Scientist: The target is ATP synthase subunit delta from Candidatus Cardinium hertigii, and the site is a mostly helical patch with adjoining loops.

The target sequence is: MAEQVDKAVADYVRVFLTHVIQDGLLQPIYQEIIFLQNQFKEVPTLQHVLQNPTVFTAEKRRLLGLLYRSDTPPILKKFIDFLVNQRQASQLRAMLYAFEKAYHVYRGVQSVVLTTAVALPEDCVEKLMEKVKKRFSCKEIKLTQQIDPSVMGGYKLQIGTLQWDKTIKHSLYALQKHLVKGI

The starting design, a 64-residue minibinder, is: MEDFLRGLSPEDQREFRRFREFLRQLISLLRGQGNPEMEAAVRREIPRLIRRFKRIRRRRRAAQ

Computed backbone of the complex, before any changes:
């Protein structure tokens, strides 16, 4: 299910992500973001309390402070404190989700499923993945290869995440045209 | 209660106590709002927390 993200939430996340990258803290922050997401899943009442306007800001700050671990980076604590002070504690769950999505976009990891009738030579696969990297401007490919004899004399590429669904059809057409010329 | 904690690392003991206090604070806020159904739902999380940390203790013993 796609989660709708407020533009203000997305902007806060971009700024936060930029600072996290500059401080060299991307991986530890990502792990803490995933941990916090799990707390919202494990204790659904947490979101209810954060959404309740009769709960004082100081109470929300204290409650969230109890979820920090000994290795939680201070920049994350400051970011959450900022949100609470702006009366946006109710948006924390959405911001965690938006950070996760921005993290994956930043890492440039593209999931690709390649389906062929027979196994391709390794150098063929490598050349194809390099063209995918260039076309989609990604840094890494997480490749899954499938053999399906019903794919007669060709190949299928499934590229993308939910965030990229609208561009996949057009990008695949341009990629296919380019690959036919160079293969 | 304290006996089960004795088998955890000091870090795991601190994490358990922190989560327990988190749940207690959440219960306190819900009680102040007169929301007994949600309060009861959070109370059910305490035994789940204990079970989670017992699993952690078992795994660490098995790895030794």
């Amino acid at each position: 299910m796609a989660e709708q993200v407020d533009k203000a939430v997305a902007d806060y996340v971009r700024v936060f992500l930029t600072h996290v990258i500059q401080d060299g803290l991307l991986q530890p922050i990502y792990q803490e973001i995933i941990f916090l997401q799990n707390q919202f899943k494990e204790v659904p009442t947490l979101q209810h309390v954060l959404q309740n306007p009769t709960v004082f800001t100081a109470e929300k700050r204290r409650l969230l402070g109890l979820l920090y671990r000994s290795d939680t980076p201070p920049i994350l604590k400051k970011f959450i404190d900022f949100l609470v002070n702006q009366r946006q504690a109710s948006q924390l769950r959405a911001m965690l989700y938006a950070f996760e999505k921005a993290y994956h976009v930043y890492r440039g990891v593209q999931s690709v499923v390649l389906t062929t009738a027979v196994a391709l030579p390794e150098d063929c696969v490598e050349k194809l993945m390099e063209k995918v990297k260039k076309r989609f401007s990604c840094k890494e490919i997480k490749l899954t290869q499938q053999i399906d004899p019903s794919v007669m004399g060709g190949y299928k590429l499934q590229i993308g995440t939910l965030q990229w669904d609208k561009t996949i059809k057009h990008s695949l057409y341009a990629l296919q045209k380019h690959l036919v010329k160079g293969i | 209660m304290e006996d089960f904690l004795r088998g955890l690392s000091p870090e795991d003991q601190r994490e358990f106590r922190r989560f327990r206090e988190f749940l207690r604070q959440l219960i306190s806020l819900l009680r102040g709002q007169g929301n007994p159904e949600m309060e009861a739902a959070v109370r059910r999380e305490i035994p789940r927390l204990i079970r989670r940390f017992k699993r952690i203790r078992r795994r660490r013993r098995a790895a030794q």

How do they meet?

Colleague: All structures and binding outcomes here are computed, not measured. The binder's second helix lies across a hydrophobic surface formed by the target's Val43, Leu46, Val49, Leu63, Leu66 and Leu67, while its third helix passes the target's Glu42 and Thr45. We compare each variant with the incumbent, the best design so far.

Scientist: Is R18H/L30Y/Q33E affinity-enhancing, affinity-reducing or neutral?

Colleague: Strongly affinity-reducing, by prediction. On the binder's second helix, Arg18 hydrogen-bonds to the backbone of target Tyr68, Leu30 rests against target Thr45 and Val49, and Gln33 hydrogen-bonds to target Asn52. The variant has no reliable placement, and no single mutation can be blamed.

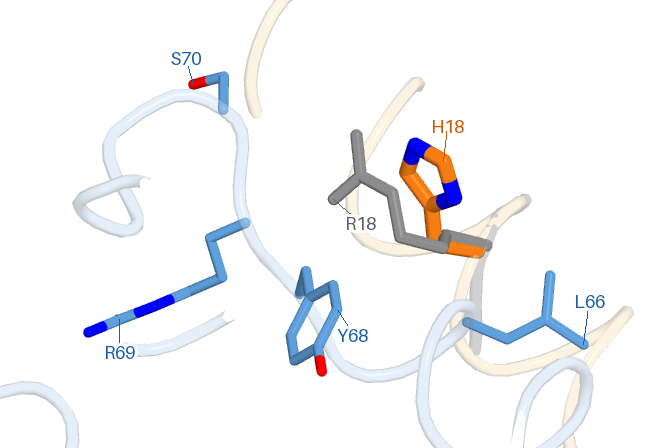
R18H overlaid on the earlier pose, with the old side chain gray, the new one orange, and target Leu66, Tyr68 and Arg69 blue. Dashes in these pictures mark polar contacts in a single prediction; the discussion ignores those that don't recur across predictions.

Scientist: Does L23V/L29K/L30Y hold the target more tightly?

Colleague: Seemingly not; its predicted grip loosens. These three binder leucines touch target Val43, Glu59, and Thr45 with Val49, respectively. Lysine might in principle pair with Glu59, but the variant's position is too uncertain to show that.

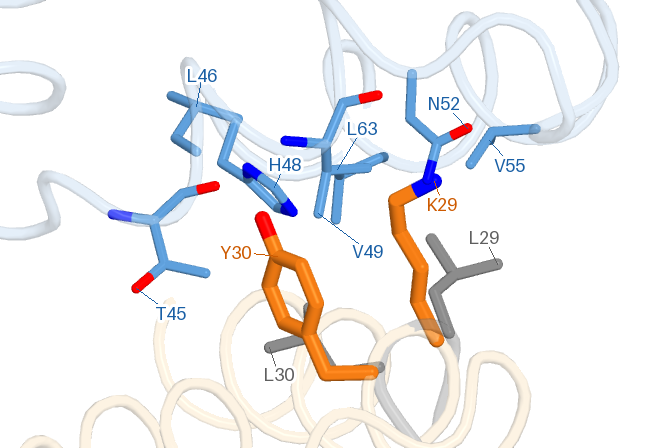
L30Y and L29K overlaid on the earlier pose, near target Thr45, Val49 and Val55.

Scientist: Is L23A/Q25K/L26M worth synthesizing for tighter binding?

Colleague: No, it is expected to bind far worse. Binder Gln25 hydrogen-bonds to target Arg62, where lysine would bring like charges together. Alanine could leave a gap beside target Val43, and flexible methionine replaces a leucine nestled against target Val49 and Leu63. Without a dependable pose, these remain inferences.

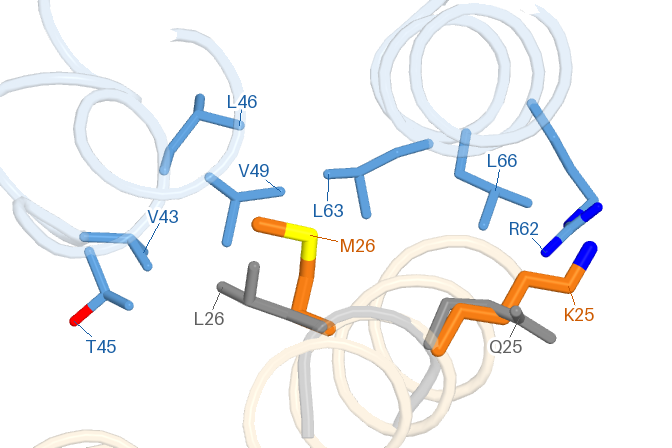
L26M and Q25K overlaid on the earlier pose, near target Val49, Arg62 and Leu63.

Scientist: Does E15N gain or lose affinity against the incumbent?

Colleague: It loses predicted affinity. Binder Glu15, on the second helix, has no steady target contact here, and the variant cannot be placed reliably, so contacts don't explain the loss.

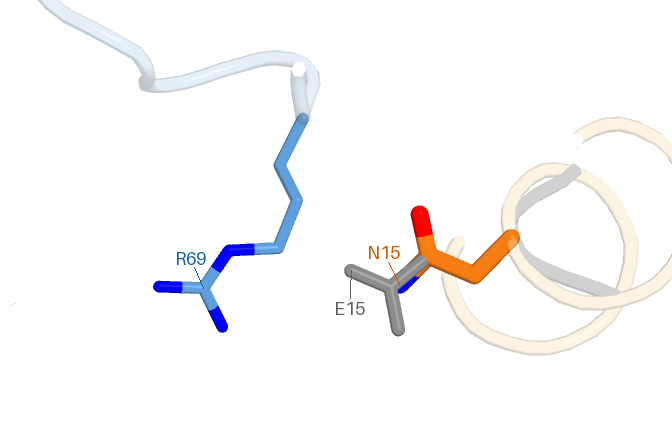
E15N overlaid on the earlier pose, near target Arg69.

Scientist: Is F19M/E21N/L29H an upgrade or a downgrade?

Colleague: A large predicted downgrade. Binder Phe19, Glu21 and Leu29 lean on target Leu67, Leu66 and Glu59, respectively. Losing an aromatic ring and a leucine may thin that packing, though the new contacts are unresolved.

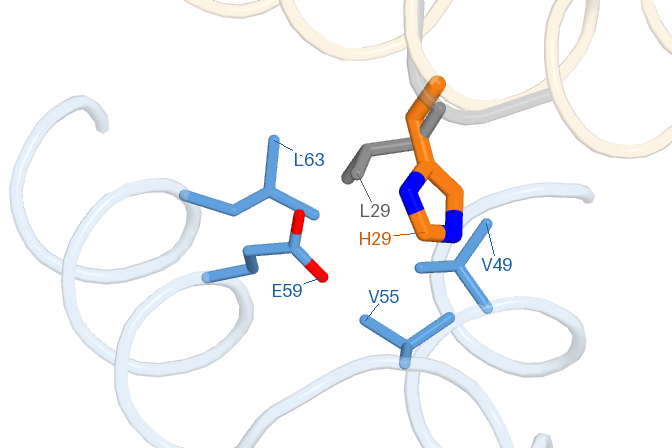
L29H overlaid on the earlier pose, near target Val55, Glu59 and Leu63.

Scientist: How would you categorise F53Y?

Colleague: Affinity-neutral in the model. Neither ring at this third-helix position steadily touches the target, so the added hydroxyl presumably has little to offer. The starting design remains the incumbent.

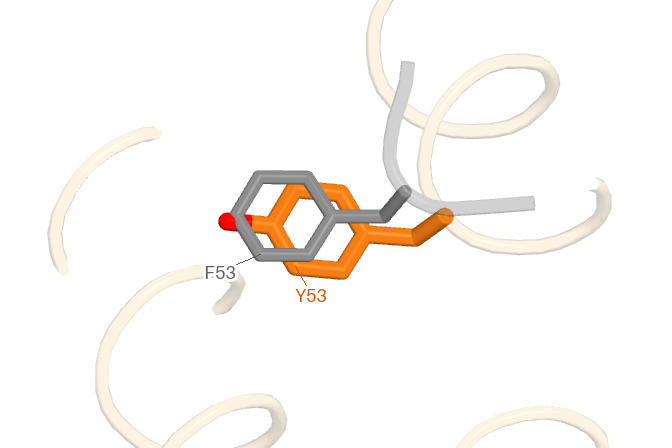
F53Y, with no target residue close enough to draw.

Scientist: Does L26I/L29Y/M38F tighten the grip?

Colleague: Apparently not; the computed grip loosens sharply. Binder Leu26 sits against target Val49 and Leu63, Leu29 against target Glu59, and Met38 against target Thr45 and His48. Altered branching and two bulky rings may fit poorly, but no trustworthy pose emerges.

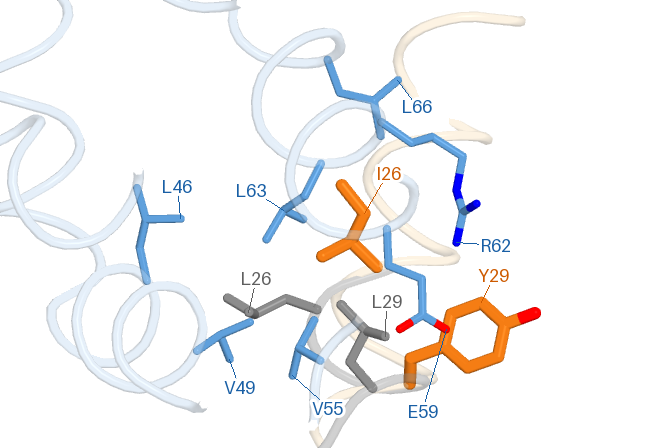
L29Y and L26I overlaid on the earlier pose, near target Val49, Glu59 and Leu63.

Scientist: Would F22Y be worth making?

Colleague: No, it is predicted to bind worse. Binder Phe22 occupies the heart of the site, among target Val43, Leu46, Leu63, Leu66 and Leu67. The tyrosine's placement is uncertain, but burying a hydroxyl among such oily neighbours is probably costly.

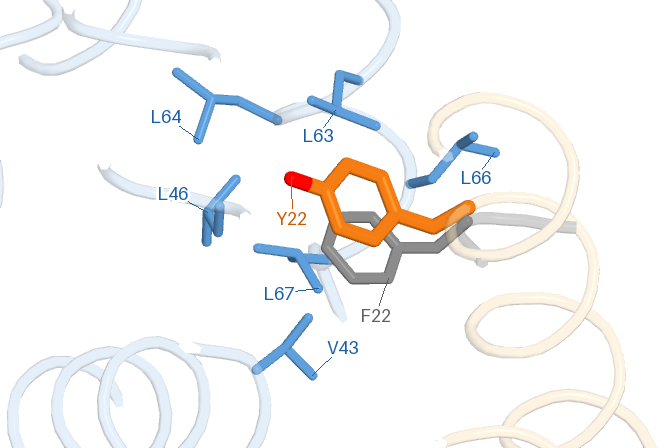
F22Y overlaid on the earlier pose, among target Val43, Leu46, Leu63 and Leu67.

Scientist: Does R18S/L26E/V42I gain affinity or lose it?

Colleague: It loses a great deal, as modelled, and finds no clear pose. Serine probably cannot reach the target backbone as arginine does, and glutamate puts charge beside target Val49 and Leu63. Isoleucine also adds bulk where binder Val42 meets target Thr45. Their separate effects are unknown.

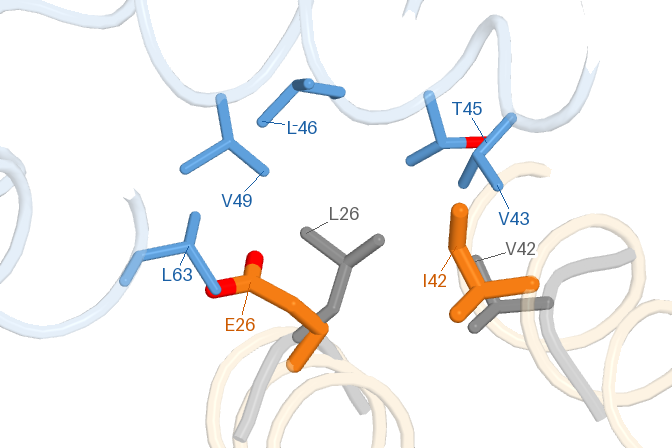
L26E and V42I overlaid on the earlier pose, near target Thr45, Val49 and Leu63.

Scientist: Upgrade or downgrade for E21F/F22V/M38S?

Colleague: A steep computed downgrade, with no dependable placement. Valine would fill less of the hydrophobic centre than binder Phe22, and serine offers target Thr45 and His48 less surface than methionine. A new ring near target Leu66 evidently doesn't rescue the combination.

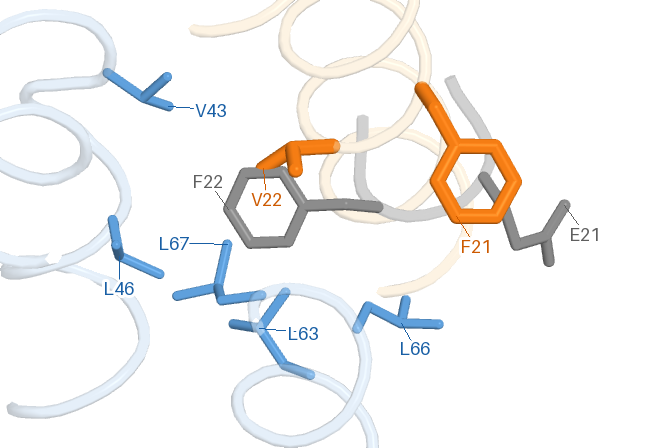
F22V and E21F with target Leu46, Leu63, Leu66 and Leu67.

Scientist: Which category does R51A fall into?

Colleague: Predicted affinity-neutral. This third-helix position has no lasting target contact as either arginine or alanine, which likely explains the tolerance. The starting design stays.

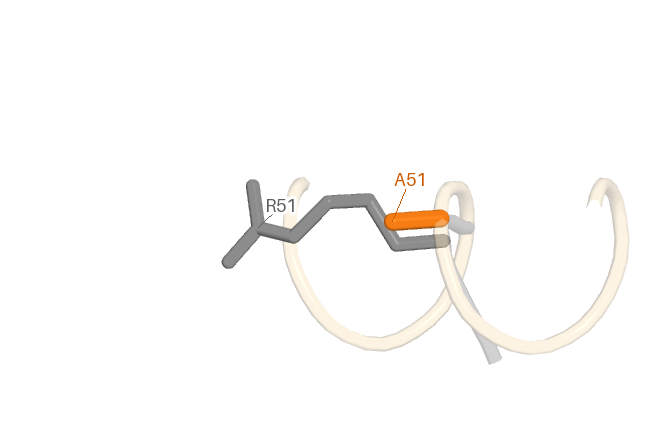
R51A, with no target residue within drawing distance.

Scientist: Does R18Y hold on more tightly?

Colleague: Seemingly not; its modelled hold is much weaker. Binder Arg18 both lies against target Leu66 and hydrogen-bonds to the target's Tyr68 backbone. A rigid, uncharged tyrosine may be unable to do both, although its own contacts are uncertain.

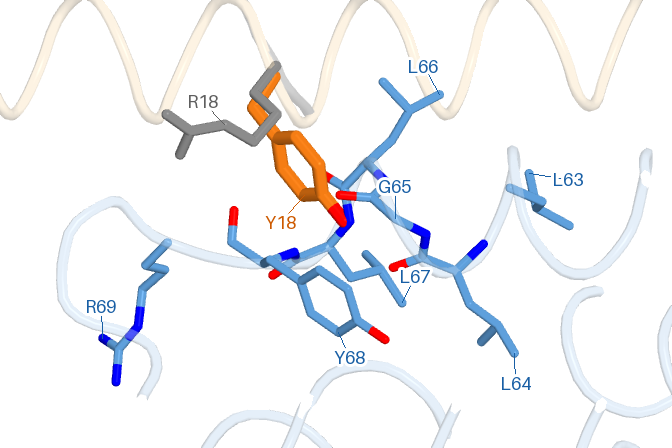
R18Y overlaid on the earlier pose, near target Leu66, Leu67 and Tyr68.

Scientist: Is E45D worth synthesizing?

Colleague: Yes, it is predicted to bind far better. Binder Glu45, on the third helix, sits close to the like charge of target Glu42. The shorter aspartate only grazes that residue, plausibly easing repulsion. Elsewhere, binder Arg48 gains a hydrogen bond to the target's Glu42 backbone, and binder Glu11 gains one to target Ser70. Meanwhile, binder Phe19 leaves target Leu67, and binder Glu15 approaches another negative charge, target Asp71. E45D becomes the incumbent.

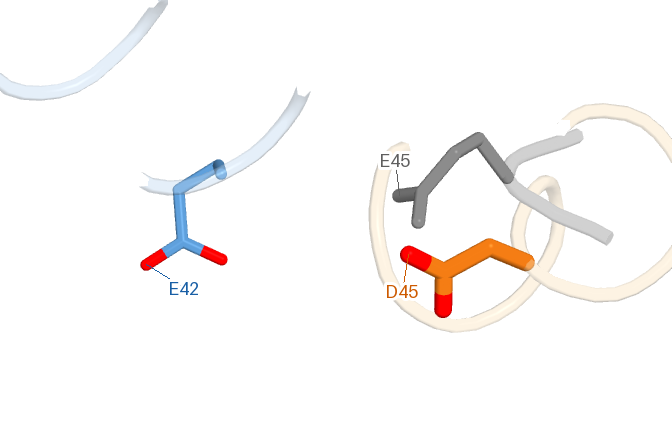
E45D beside target Glu42.

Scientist: Does adding E15W gain or lose affinity?

Colleague: It loses heavily in the prediction. Despite the nearby negative charge, binder Glu15 now rests against target Arg69 and hydrogen-bonds to both backbone and side chain of target Ser70. Bulky tryptophan probably forfeits those bonds, and the variant has no convincing pose.

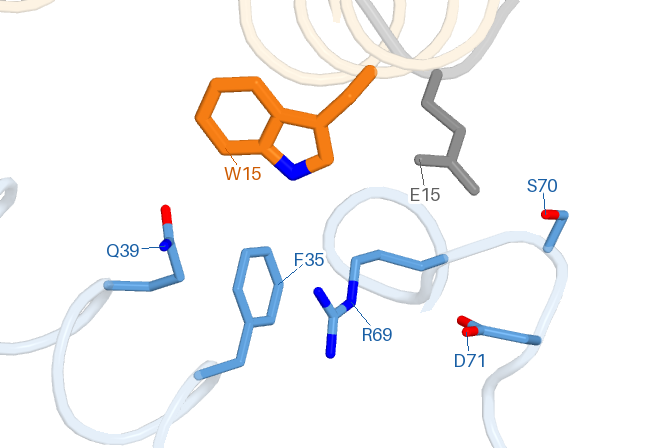
E15W with target Arg69, Ser70 and Asp71.

Scientist: Is E15N/F19L/L30Y an upgrade or a downgrade?

Colleague: A large predicted upgrade, and the pose shifts. Binder Asn15 trades the Arg69 to Asp71 stretch of the target for contact with its Phe35 and a hydrogen bond to its Gln39. Where binder Phe19 only brushes Gln39, Leu19 settles against target Gln39, Glu42 and Val43. Binder Tyr30 gives up leucine's packing and merely skims target His48, Val49, Asn52 and Val55.

Binder Glu11 swaps its bond to target Ser70 for a salt bridge with target Arg69. Binder Arg18 loses its backbone bond but lies against target Phe35 and Leu67, and binder Glu21 leaves target Leu66. All three mutations carry forward, with the credit undivided. Since E15N alone hurts the starting design, its effect may depend on its neighbours.

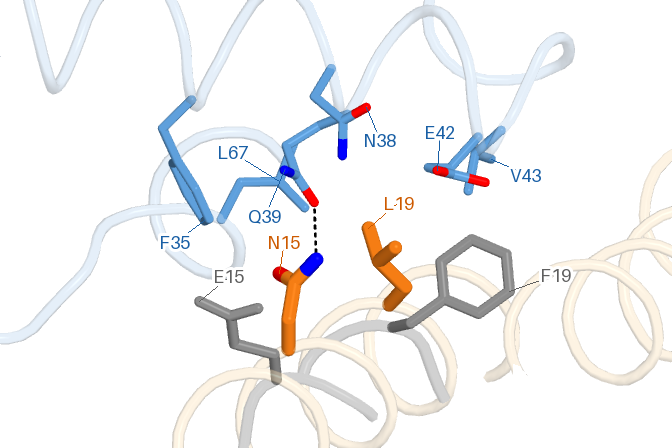
E15N and F19L, with the old binder overlaid on the new pose, near target Phe35, Gln39, Glu42 and Val43.

Scientist: How would you categorise F53Y on this incumbent?

Colleague: Strongly affinity-reducing, as computed. Binder Phe53 has no steady target contact, and tyrosine scarcely reaches target Glu42, which hardly explains the drop. A mutation tolerated in one background need not be in another.

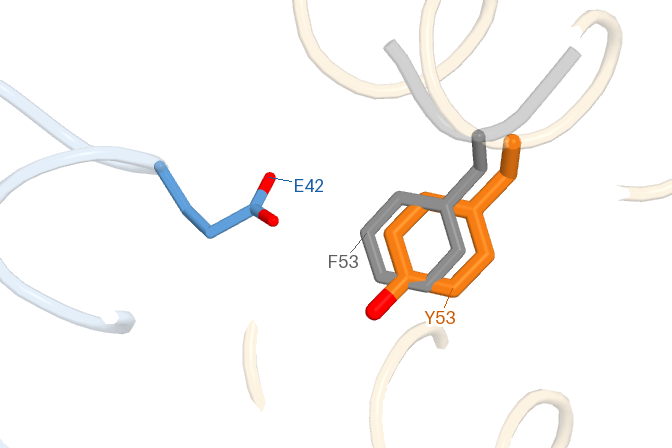
F53Y near target Glu42.

Scientist: Does L19F give a tighter hold?

Colleague: Apparently not; the predicted hold is far looser, with no reliable pose. This reversal isolates binder Leu19 as important in the incumbent. Its space against target Gln39, Glu42 and Val43 probably suits leucine better than a broad ring.

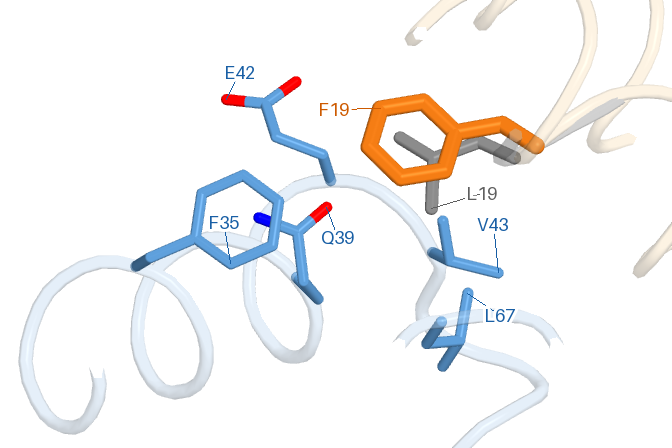
L19F with target Gln39, Glu42 and Val43.

Scientist: Is F16Y/F53Y/R57A worth making for tighter binding?

Colleague: No, it is expected to bind much worse. None of these binder positions touches the target steadily, though Tyr53 grazes target Glu42. Binder Asp45 gains packing against target Thr45, while binder Asn15 loses its hydrogen bond to target Gln39. The effect may be indirect, and the contacts explain it only partly.

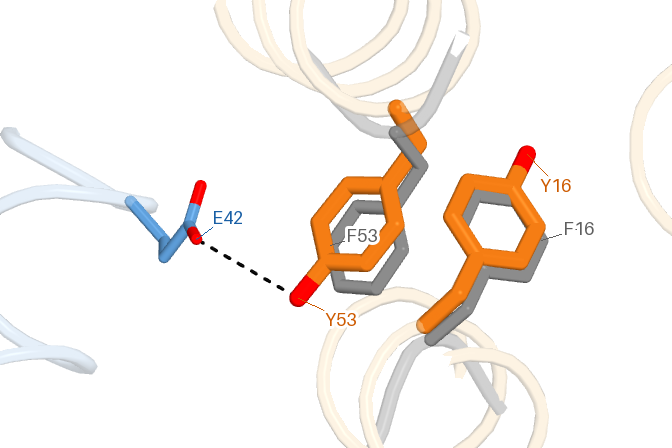
F53Y and F16Y with target Glu42.

Scientist: Which design comes out best overall?

Colleague: The one carrying E15N/F19L/L30Y/E45D, which has a confidently modelled interface and far better predicted binding than the start.

Its sequence is: MEDFLRGLSPEDQRNFRRLREFLRQLISLYRGQGNPEMEAAVRRDIPRLIRRFKRIRRRRRAAQ

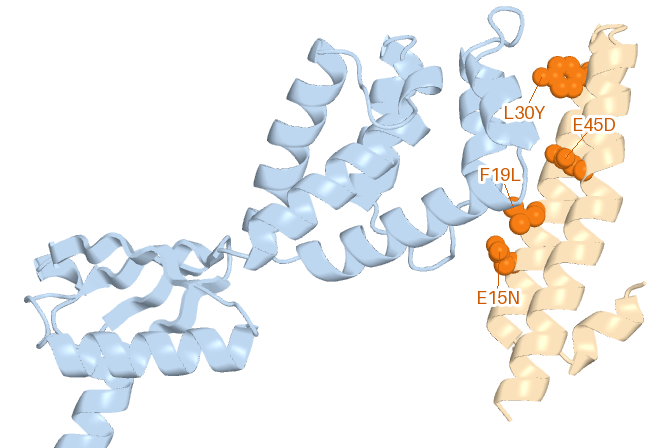
The whole final complex, with the target pale blue, the binder pale orange and side chains that differ from the start as orange spheres.

Scientist: So what does this target want from a binder?

Colleague: The predictions favor a hydrophobic stripe on the binder's second helix: Phe22 among target Val43, Leu46, Leu63 and Leu67, supported by leucines at 19, 23, 26 and 29. Polar residues border it, with binder Glu11, Asn15, Gln25 and Gln33 bonding to target Arg69, Gln39, Arg62 and the Thr54 backbone, respectively. The binder's long Arg18 covers target Phe35 and Leu67.

On the third helix, they favor the short Asp45, which hydrogen-bonds to target Thr45, with Val42 packed alongside. Binder Arg48 bonds to the backbone of target Lys41 and Glu42, and binder Arg52 forms a salt bridge with that glutamate.

They disfavor tyrosine at binder positions 18 and 22, tryptophan at 15, the longer acid at 45 and, in the final background, phenylalanine at 19 or tyrosine at 53. Many other positions change only in groups or not at all, so their preferences are less certain.